Q: The target is NrdH-redoxin from Micrococcales.

Target sequence: MSSPRVVLYGRVGCHLCVEARAVVADVCARTGTEWTEVDVDDAPPAGGRDLLEEYGELVPVVEVDGVRHAWWHVDGEALRRALVGR

Starting minibinder: SSESEDEMIEAVVEFLAQNPELIKQILNSEDDSEDIRELVEELKQIMDPEVSKRKKRRLIREVLEFLEPHADNNELLKRLMEELIEIMKKYQ

Predicted starting complex, target first:
Amino acid sequence: MSSPRVVLYGRVGCHLCVEARAVVADVCARTGTEWTEVDVDDAPPAGGRDLLEEYGELVPVVEVDGVRHAWWHVDGEALRRALVGR
Amino acid sequence: SSESEDEMIEAVVEFLAQNPELIKQILNSEDDSEDIRELVEELKQIMDPEVSKRKKRRLIREVLEFLEPHADNNELLKRLMEELIEIMKKYQ
């Protein structure tokens, strides 16, 4: 199985992350896109990326197809356009 | 940080510097909580040229984190949140 196209990087206790998650979940459901969430505090150190170092001050971060799309605030229309190629 | 992040920080600083009456209104609102006083102090630090860009970035995130759950219940905080979101959209 391929990896989900959309990854939300967040952490527990993050109000901005709660809002971003709601937007990502809604847009991905509407576009039929699989997504997953990664907690930057729980990510394993193995696997090449140090997510806490990379994204710890930027959560929530949304990646689309491995490329950073947005941080702190996620605009639902912009995300939808990124997913459908428009 | 990237150049886009630095440009966003400078846009936030400029917005706050151009809108001192909004900050004053927030401080003088009927909501005289310690949280509001702390918010105003953070806004002042974001505008302070002696504060590093890295610290300003952290402070801006903390402001947004505070505003997110409070904006629906305070029109001045809602206005501030909306303006900051409009700035962030330009650098995404």
């Amino acid at each position: 199985m391929s990896s989900p196209r959309v990854v939300l990087y967040g952490r527990v206790g993050c109000h901005l992350c709660v809002e971003a998650r709601a937007v990502v979940a809604d847009v991905c459901a509407r576009t039929g896109t699989e997504w997953t969430e990664v907690d930057v505090d729980d990510a394993p150190p193995a696997g090449g990326r140090d997510l806490l170092e990379e994204y710890g001050e930027l959560v929530p971060v949304v990646e689309v197809d491995g490329v950073r799309h947005a941080w702190w605030h996620v605009d639902g229309e912009a995300l939808r356009r990124a997913l459908v190629g428009r | 940080s990237s150049e886009s992040e630095d440009e966003m920080i400078e846009a936030v600083v400029e917005f706050l510097a151009q809108n001192p009456e909004l900050i004053k209104q927030i401080l003088n609102s009927e909501d005289d909580s310690e949280d509001i006083r702390e918010l105003v102090e953070e806004l002042k630090q974001i505008m302070d040229p002696e504060v590093s860009k890295r610290k300003k970035r952290r402070l801006i995130r903390e402001v947004l984190e505070f505003l997110e759950p409070h904006a629906d219940n305070n029109e001045l905080l809602k206005r501030l949140m909306e303006e900051l979101i409009e700035i962030m959209k330009k650098y995404q």

All structures and binding effects here are computed, and would need experiments to confirm them.

After R57N+R61D+E68A, is the binder predicted to attach better?

A: No, it is predicted to attach far less well. In the starting binder's helix 4, R57 forms a salt bridge with target E57, R61 hydrogen-bonds to the backbone of target V59, and both lie against target W72. Binder E68 rests on target H15, L16 and E19. The variant cannot be placed reliably, so blaming the lost arginines is only an inference. The starting design remains the current lead.

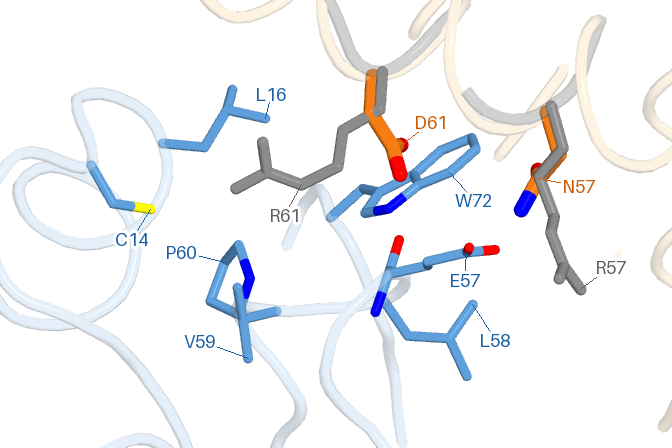
R61D and R57N overlaid on the earlier pose near target E57, V59 and W72, with old side chains gray, new ones orange and target residues blue. Here and below, any dashes link polar atoms that lie close in one sampled model; the text follows the consensus of the predictions, so the two can differ.

Q: Would you expect E5Y+I85M to loosen the binder's hold?

A: Yes, the modelled hold loosens greatly. Binder E5, in helix 1, pairs with target R68 and touches W71, while binder I85, in helix 5, meets target H73. No dependable binding position emerges, so neither replacement can be singled out.

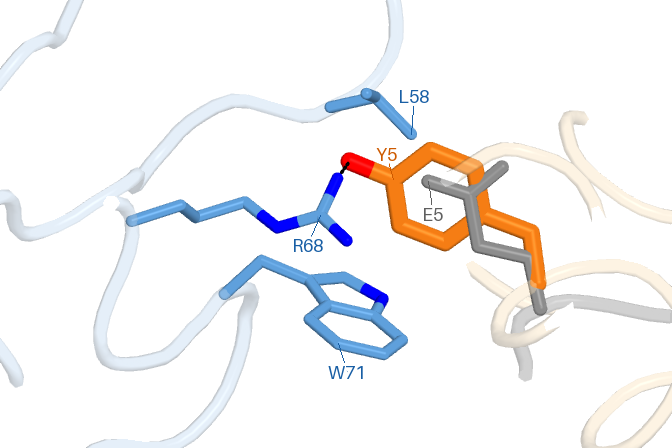
E5Y beside target L58, R68 and W71.

Q: Does P69K compromise binding relative to the current lead?

A: Yes, it compromises predicted binding. Lysine touches target H15 from helix 4 just as proline does, but nearby binder E65 loses its packing against target C14 and H15 and its hydrogen bond to the H15 backbone. The cost may therefore be indirect.

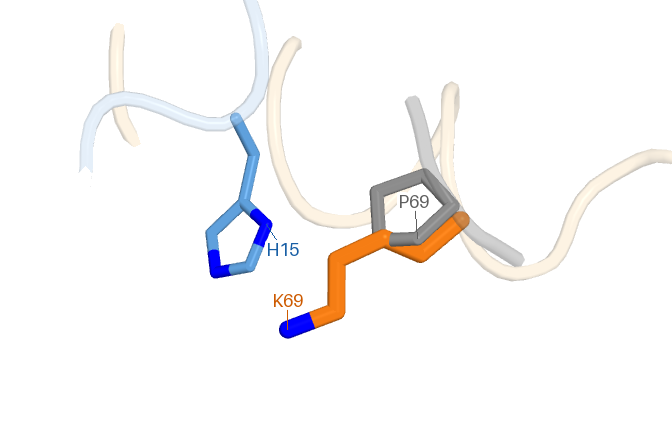
P69K beside target H15.

Q: If I introduce R61H+L64M+P69K, does binding go down?

A: Yes, computed binding drops sharply. Binder H61 keeps the backbone hydrogen bond to target V59 and the W72 contact, but no longer packs against V59. Binder L64 spans target L16 and W72, whereas methionine reaches only L16. Binder K69 still meets target H15. Thinner hydrophobic packing may contribute, though the replacements are not separated here.

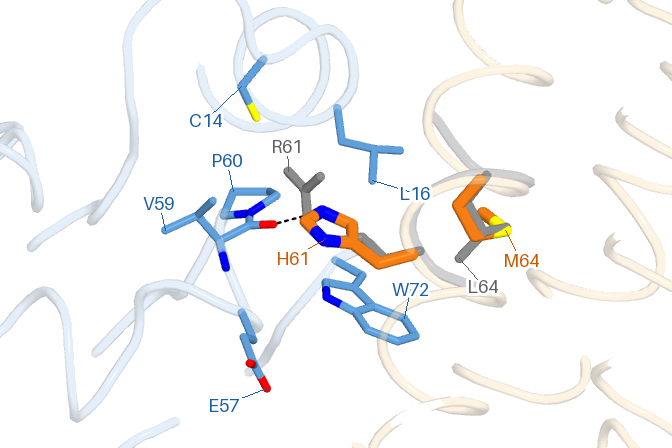
R61H and L64M near target L16, V59 and W72.

Q: Is S4Q bad news for binding?

A: No, the prediction is neutral. This helix 1 position trades a glancing touch on target W71 for one on R68, so it probably contributes little. Binder E65 stops packing against target L16 without evident cost. The current lead stays.

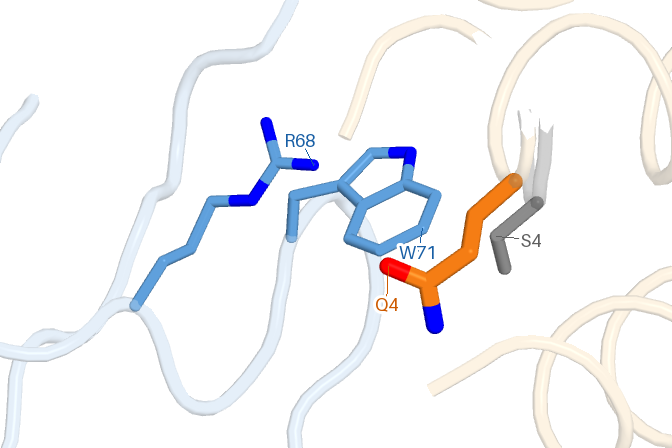
S4Q near target R68 and W71.

Q: Would R61N+E68A make the binder better?

A: Probably not; it looks worse in the prediction. Binder N61 keeps the hydrogen bond to target V59 and the W72 contact, but packs against E57 instead of V59. Binder A68 removes a like-charge encounter with target E19, yet gives up packing on L16 and E19. Elsewhere, binder Q92 loses its bond to the target H73 backbone. New contacts with target R68 and E53 apparently do not compensate.

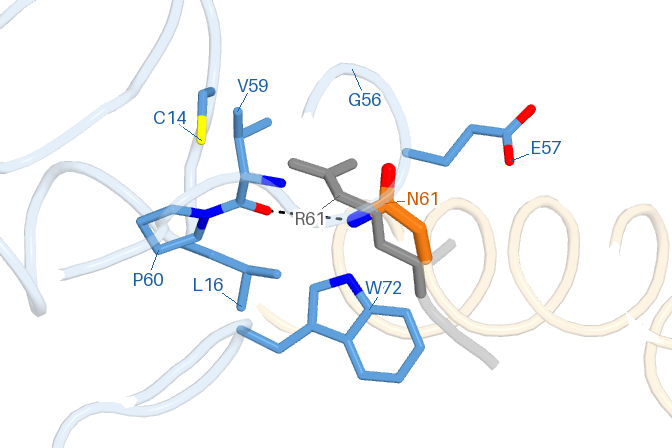
R61N among target E57, V59 and W72.

Q: After R57H+E68F+I85A, does the binder attach better than before?

A: No, it is expected to attach much less well, and no trustworthy placement emerges. Mostly neutral histidine may not sustain binder R57's salt bridge to target E57, alanine offers target H73 less surface than isoleucine, and phenylalanine adds bulk near target H15 and L16. Any of these could matter.

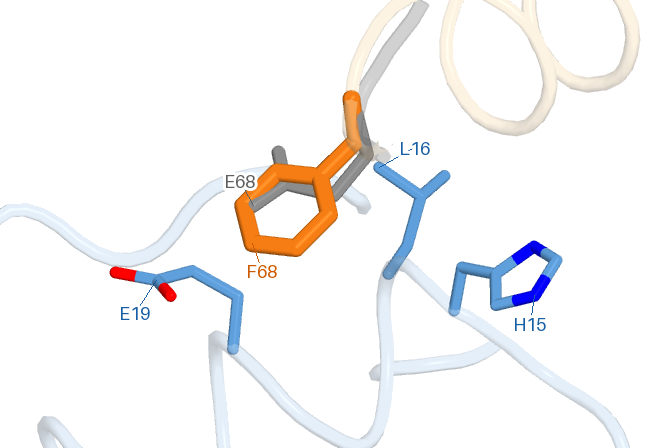
E68F overlaid on the earlier pose, beside target H15, L16 and E19.

Q: Would you expect E30N+R54K+R61H to loosen the hold?

A: No, it tightens the predicted hold, and this variant becomes the current lead. Binder H61 keeps arginine's contacts with target V59 and W72, and adds packing and a backbone hydrogen bond to target E57. Binder K54, in helix 4, only grazes that glutamate, where R54 forms a salt bridge. Binder loop position 30 has no lasting target contact either way. Histidine's compact, hydrogen-bonding ring plausibly suits this site, but the gain belongs to all three replacements together.

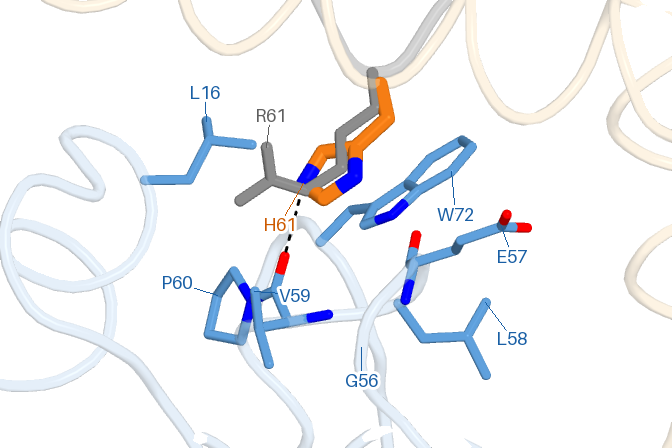
R61H among target E57, V59 and W72.

Q: Does E5Y alone compromise binding relative to the current lead?

A: Yes, it compromises modelled binding. Tyrosine preserves the packing against target L58 and W71 but cannot form glutamate's salt bridge with R68. The backbone of binder S1 also loses its hydrogen bond to that arginine. Negative charge seems more useful here than aromatic surface.

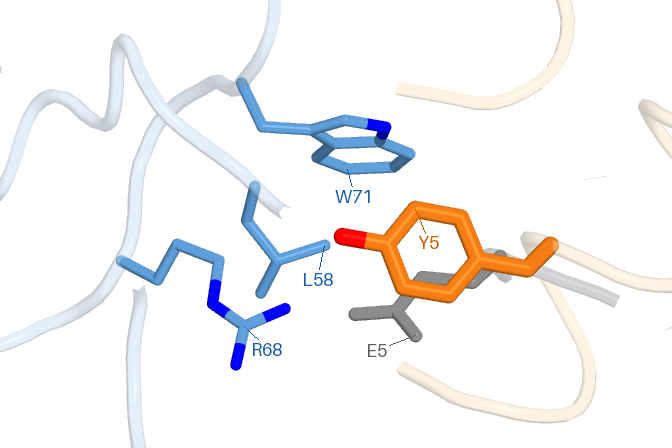
E5Y near target L58, R68 and W71.

Q: If I introduce E65S+I85K, does binding go down?

A: Yes, predicted binding drops steeply, with no reliable bound arrangement. Binder E65 hydrogen-bonds to the backbones of target H15 and L16 and packs against both and C14. Serine may be too short for that job, while lysine puts a charge where binder I85 rests on target H73.

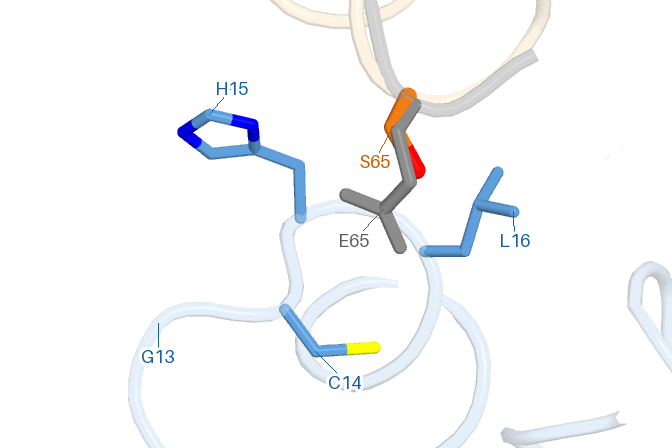
E65S overlaid on the earlier pose, near target C14, H15 and L16.

Q: Is P69K bad news for binding in the current lead?

A: No, good news: computed binding rises, and K69 is carried forward. Both side chains touch target H15, so the direct contact does not explain the gain. Unlike in the starting design, binder E65 loses no contacts this time, suggesting that the replacement's effect depends on the surrounding sequence.

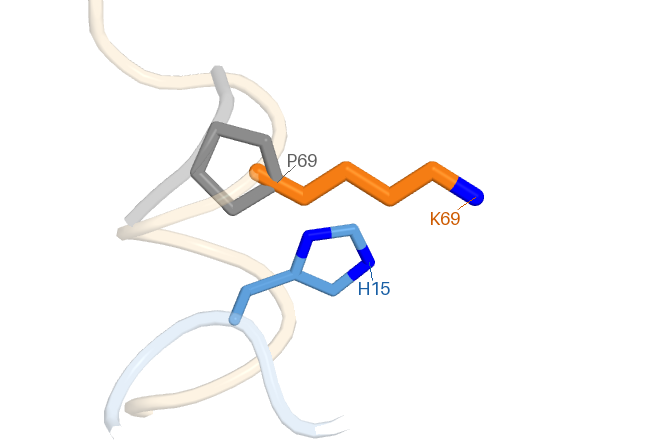
P69K next to target H15.

Q: Would E65D make the binder better?

A: Probably not; predicted binding looks worse. Aspartate keeps the backbone hydrogen bonds to target H15 and L16, and also bonds to the H15 side chain, but loses contact with C14. Binder R58 and H61 both lose their links to target E57. The shorter side chain may force helix 4 to sit differently.

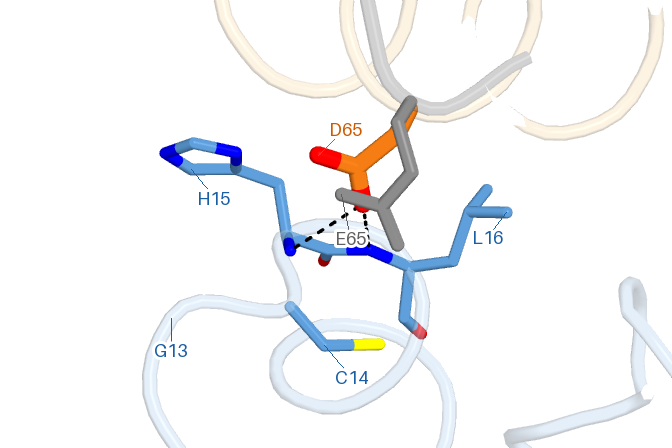
E65D beside target C14, H15 and L16.

Q: After E65Q, does the binder attach better?

A: No, it is modelled to attach about as before, so E65 stays. Glutamine no longer packs against target H15, but retains both backbone hydrogen bonds and the C14 and L16 contacts. Taken with aspartate, this suggests that reach and hydrogen bonding matter more here than charge.

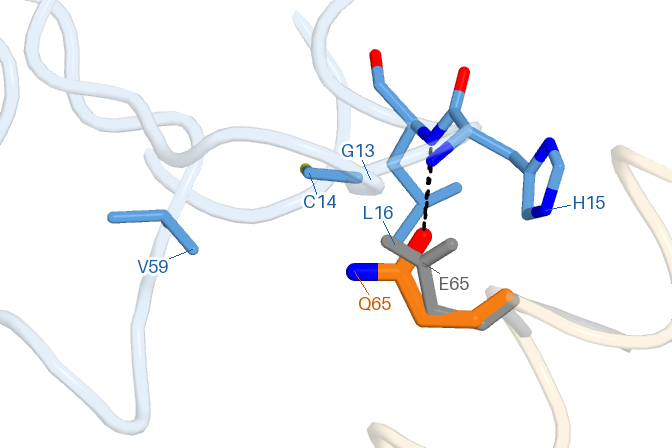
E65Q beside target C14, H15 and L16.

Q: Would you expect H61V+E65S+K69H to loosen the hold?

A: Yes, the predicted hold loosens severely, leaving the binder's position uncertain. Valine's side chain cannot reproduce binder H61's hydrogen bonds to target E57 and V59, and serine may fall short of the target backbone at H15 and L16. The lysine against target H15 changes too. Weakening two backbone anchors at once is a plausible cause.

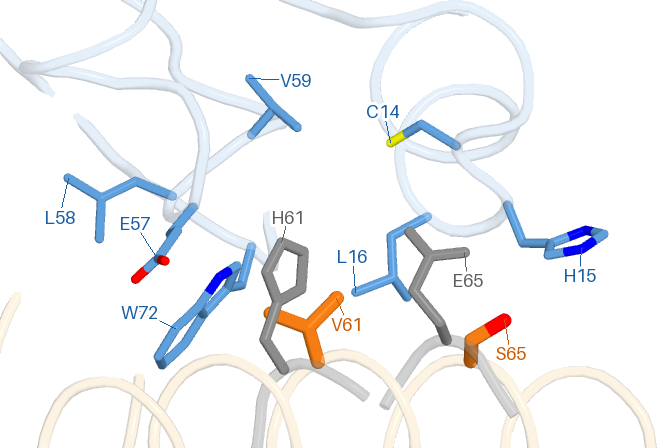
H61V and E65S near target H15, L16, E57, V59 and W72.

Q: Does R58D+E65P compromise binding relative to the current lead?

A: Yes, it badly compromises computed binding, and no convincing complex emerges. Binder R58, in helix 4, forms a salt bridge with target E57, which aspartate would tend to repel. Proline lacks the hydrogen-bonding side chain of binder E65 and may also distort the helix. Their separate costs are unknown.

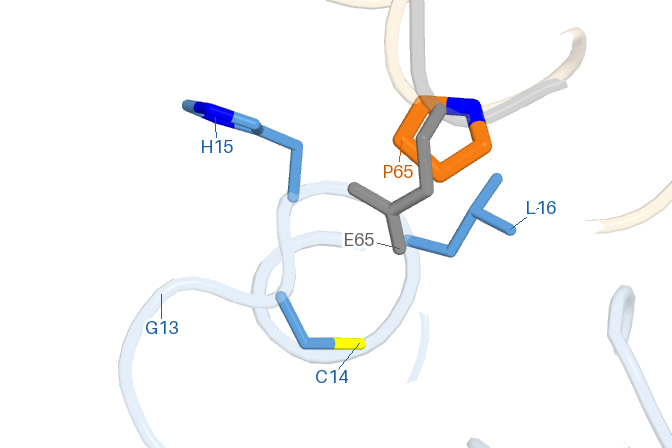
E65P overlaid on the earlier pose, near target C14, H15 and L16.

Q: If I introduce V12I+R57K, does binding go down?

A: No, predicted binding goes up, and both replacements join the current lead. Binder K57 keeps the contact with target W72 and trades the E57 salt bridge for packing on L58. Binder position 12, in helix 1, has no consistent target contact before or after, though it could affect the binder's own packing.

Elsewhere, binder R58 loses its salt bridge, and binder E5 adds packing against target R68. Binder Q92 exchanges a backbone hydrogen bond to target W71 for one to D75, and picks up V74. The gain may reflect this broader adjustment, with neither replacement isolated.

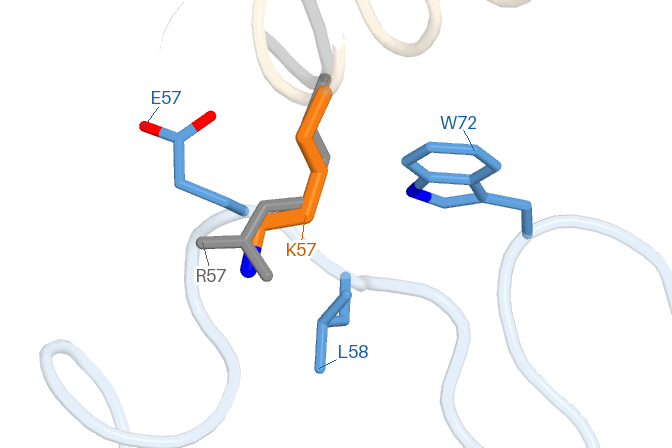
R57K beside target E57, L58 and W72.

Q: Is E68L bad news for binding?

A: No, it is neutral in the prediction, and E68 stays. Leucine keeps the packing on target H15 and L16 and meets E19 without charge repulsion. Binder K54 and K57 gain contacts with target E57, but binder H61 loses its own with target E57 and W72. These changes may cancel out.

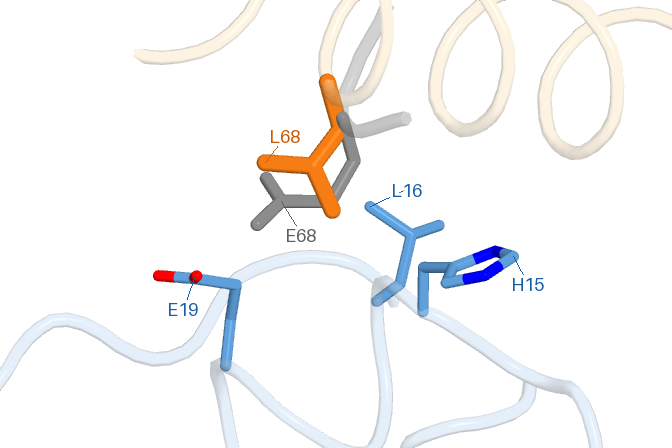
E68L beside target H15, L16 and E19.

Q: Which design comes out best overall?

A: The one carrying V12I+E30N+R54K+R57K+R61H+P69K. Its predicted binding is far better than the starting design's, and its interface is modelled with confidence.

Final sequence: SSESEDEMIEAIVEFLAQNPELIKQILNSNDDSEDIRELVEELKQIMDPEVSKKKKKRLIHEVLEFLEKHADNNELLKRLMEELIEIMKKYQ

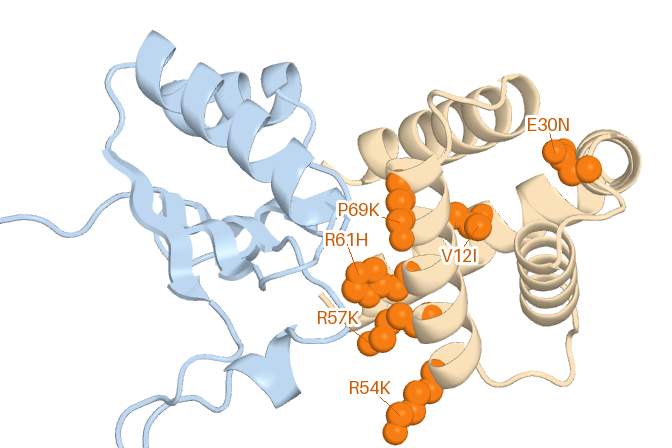
The final complex, with the target pale blue, the binder pale orange and side chains that differ from the start as orange spheres.

Q: What does this target want from a binder?

A: The predictions favor a helix that hydrogen-bonds to the target backbone in two places. At binder position 65, glutamate or glutamine reaches target H15 and L16 while touching C14. At binder position 61, the best design uses histidine to engage target E57 and V59, although that replacement appears only in combinations, one of them much worse.

Around target W72, the favored design gathers hydrophobic binder M8, I60, L64 and M88, along with K57 and H61. On the flanks, acidic binder E5 pairs with target R68, basic binder K89 with target D75, and nonpolar binder I85 covers target H73. Binder Q92 adds further bonds to the target backbone. Binder position 4 tolerates glutamine and 68 tolerates leucine, while lysine at 69 helps or hurts depending on the background.

The predictions argue against shortening binder residue 65 or trading the charge at 5 for tyrosine. Combinations placing aspartate, asparagine or valine at 61, or replacing L64 or I85, also fare poorly. Salt bridges to target E57 appear dispensable, since the best design does without them.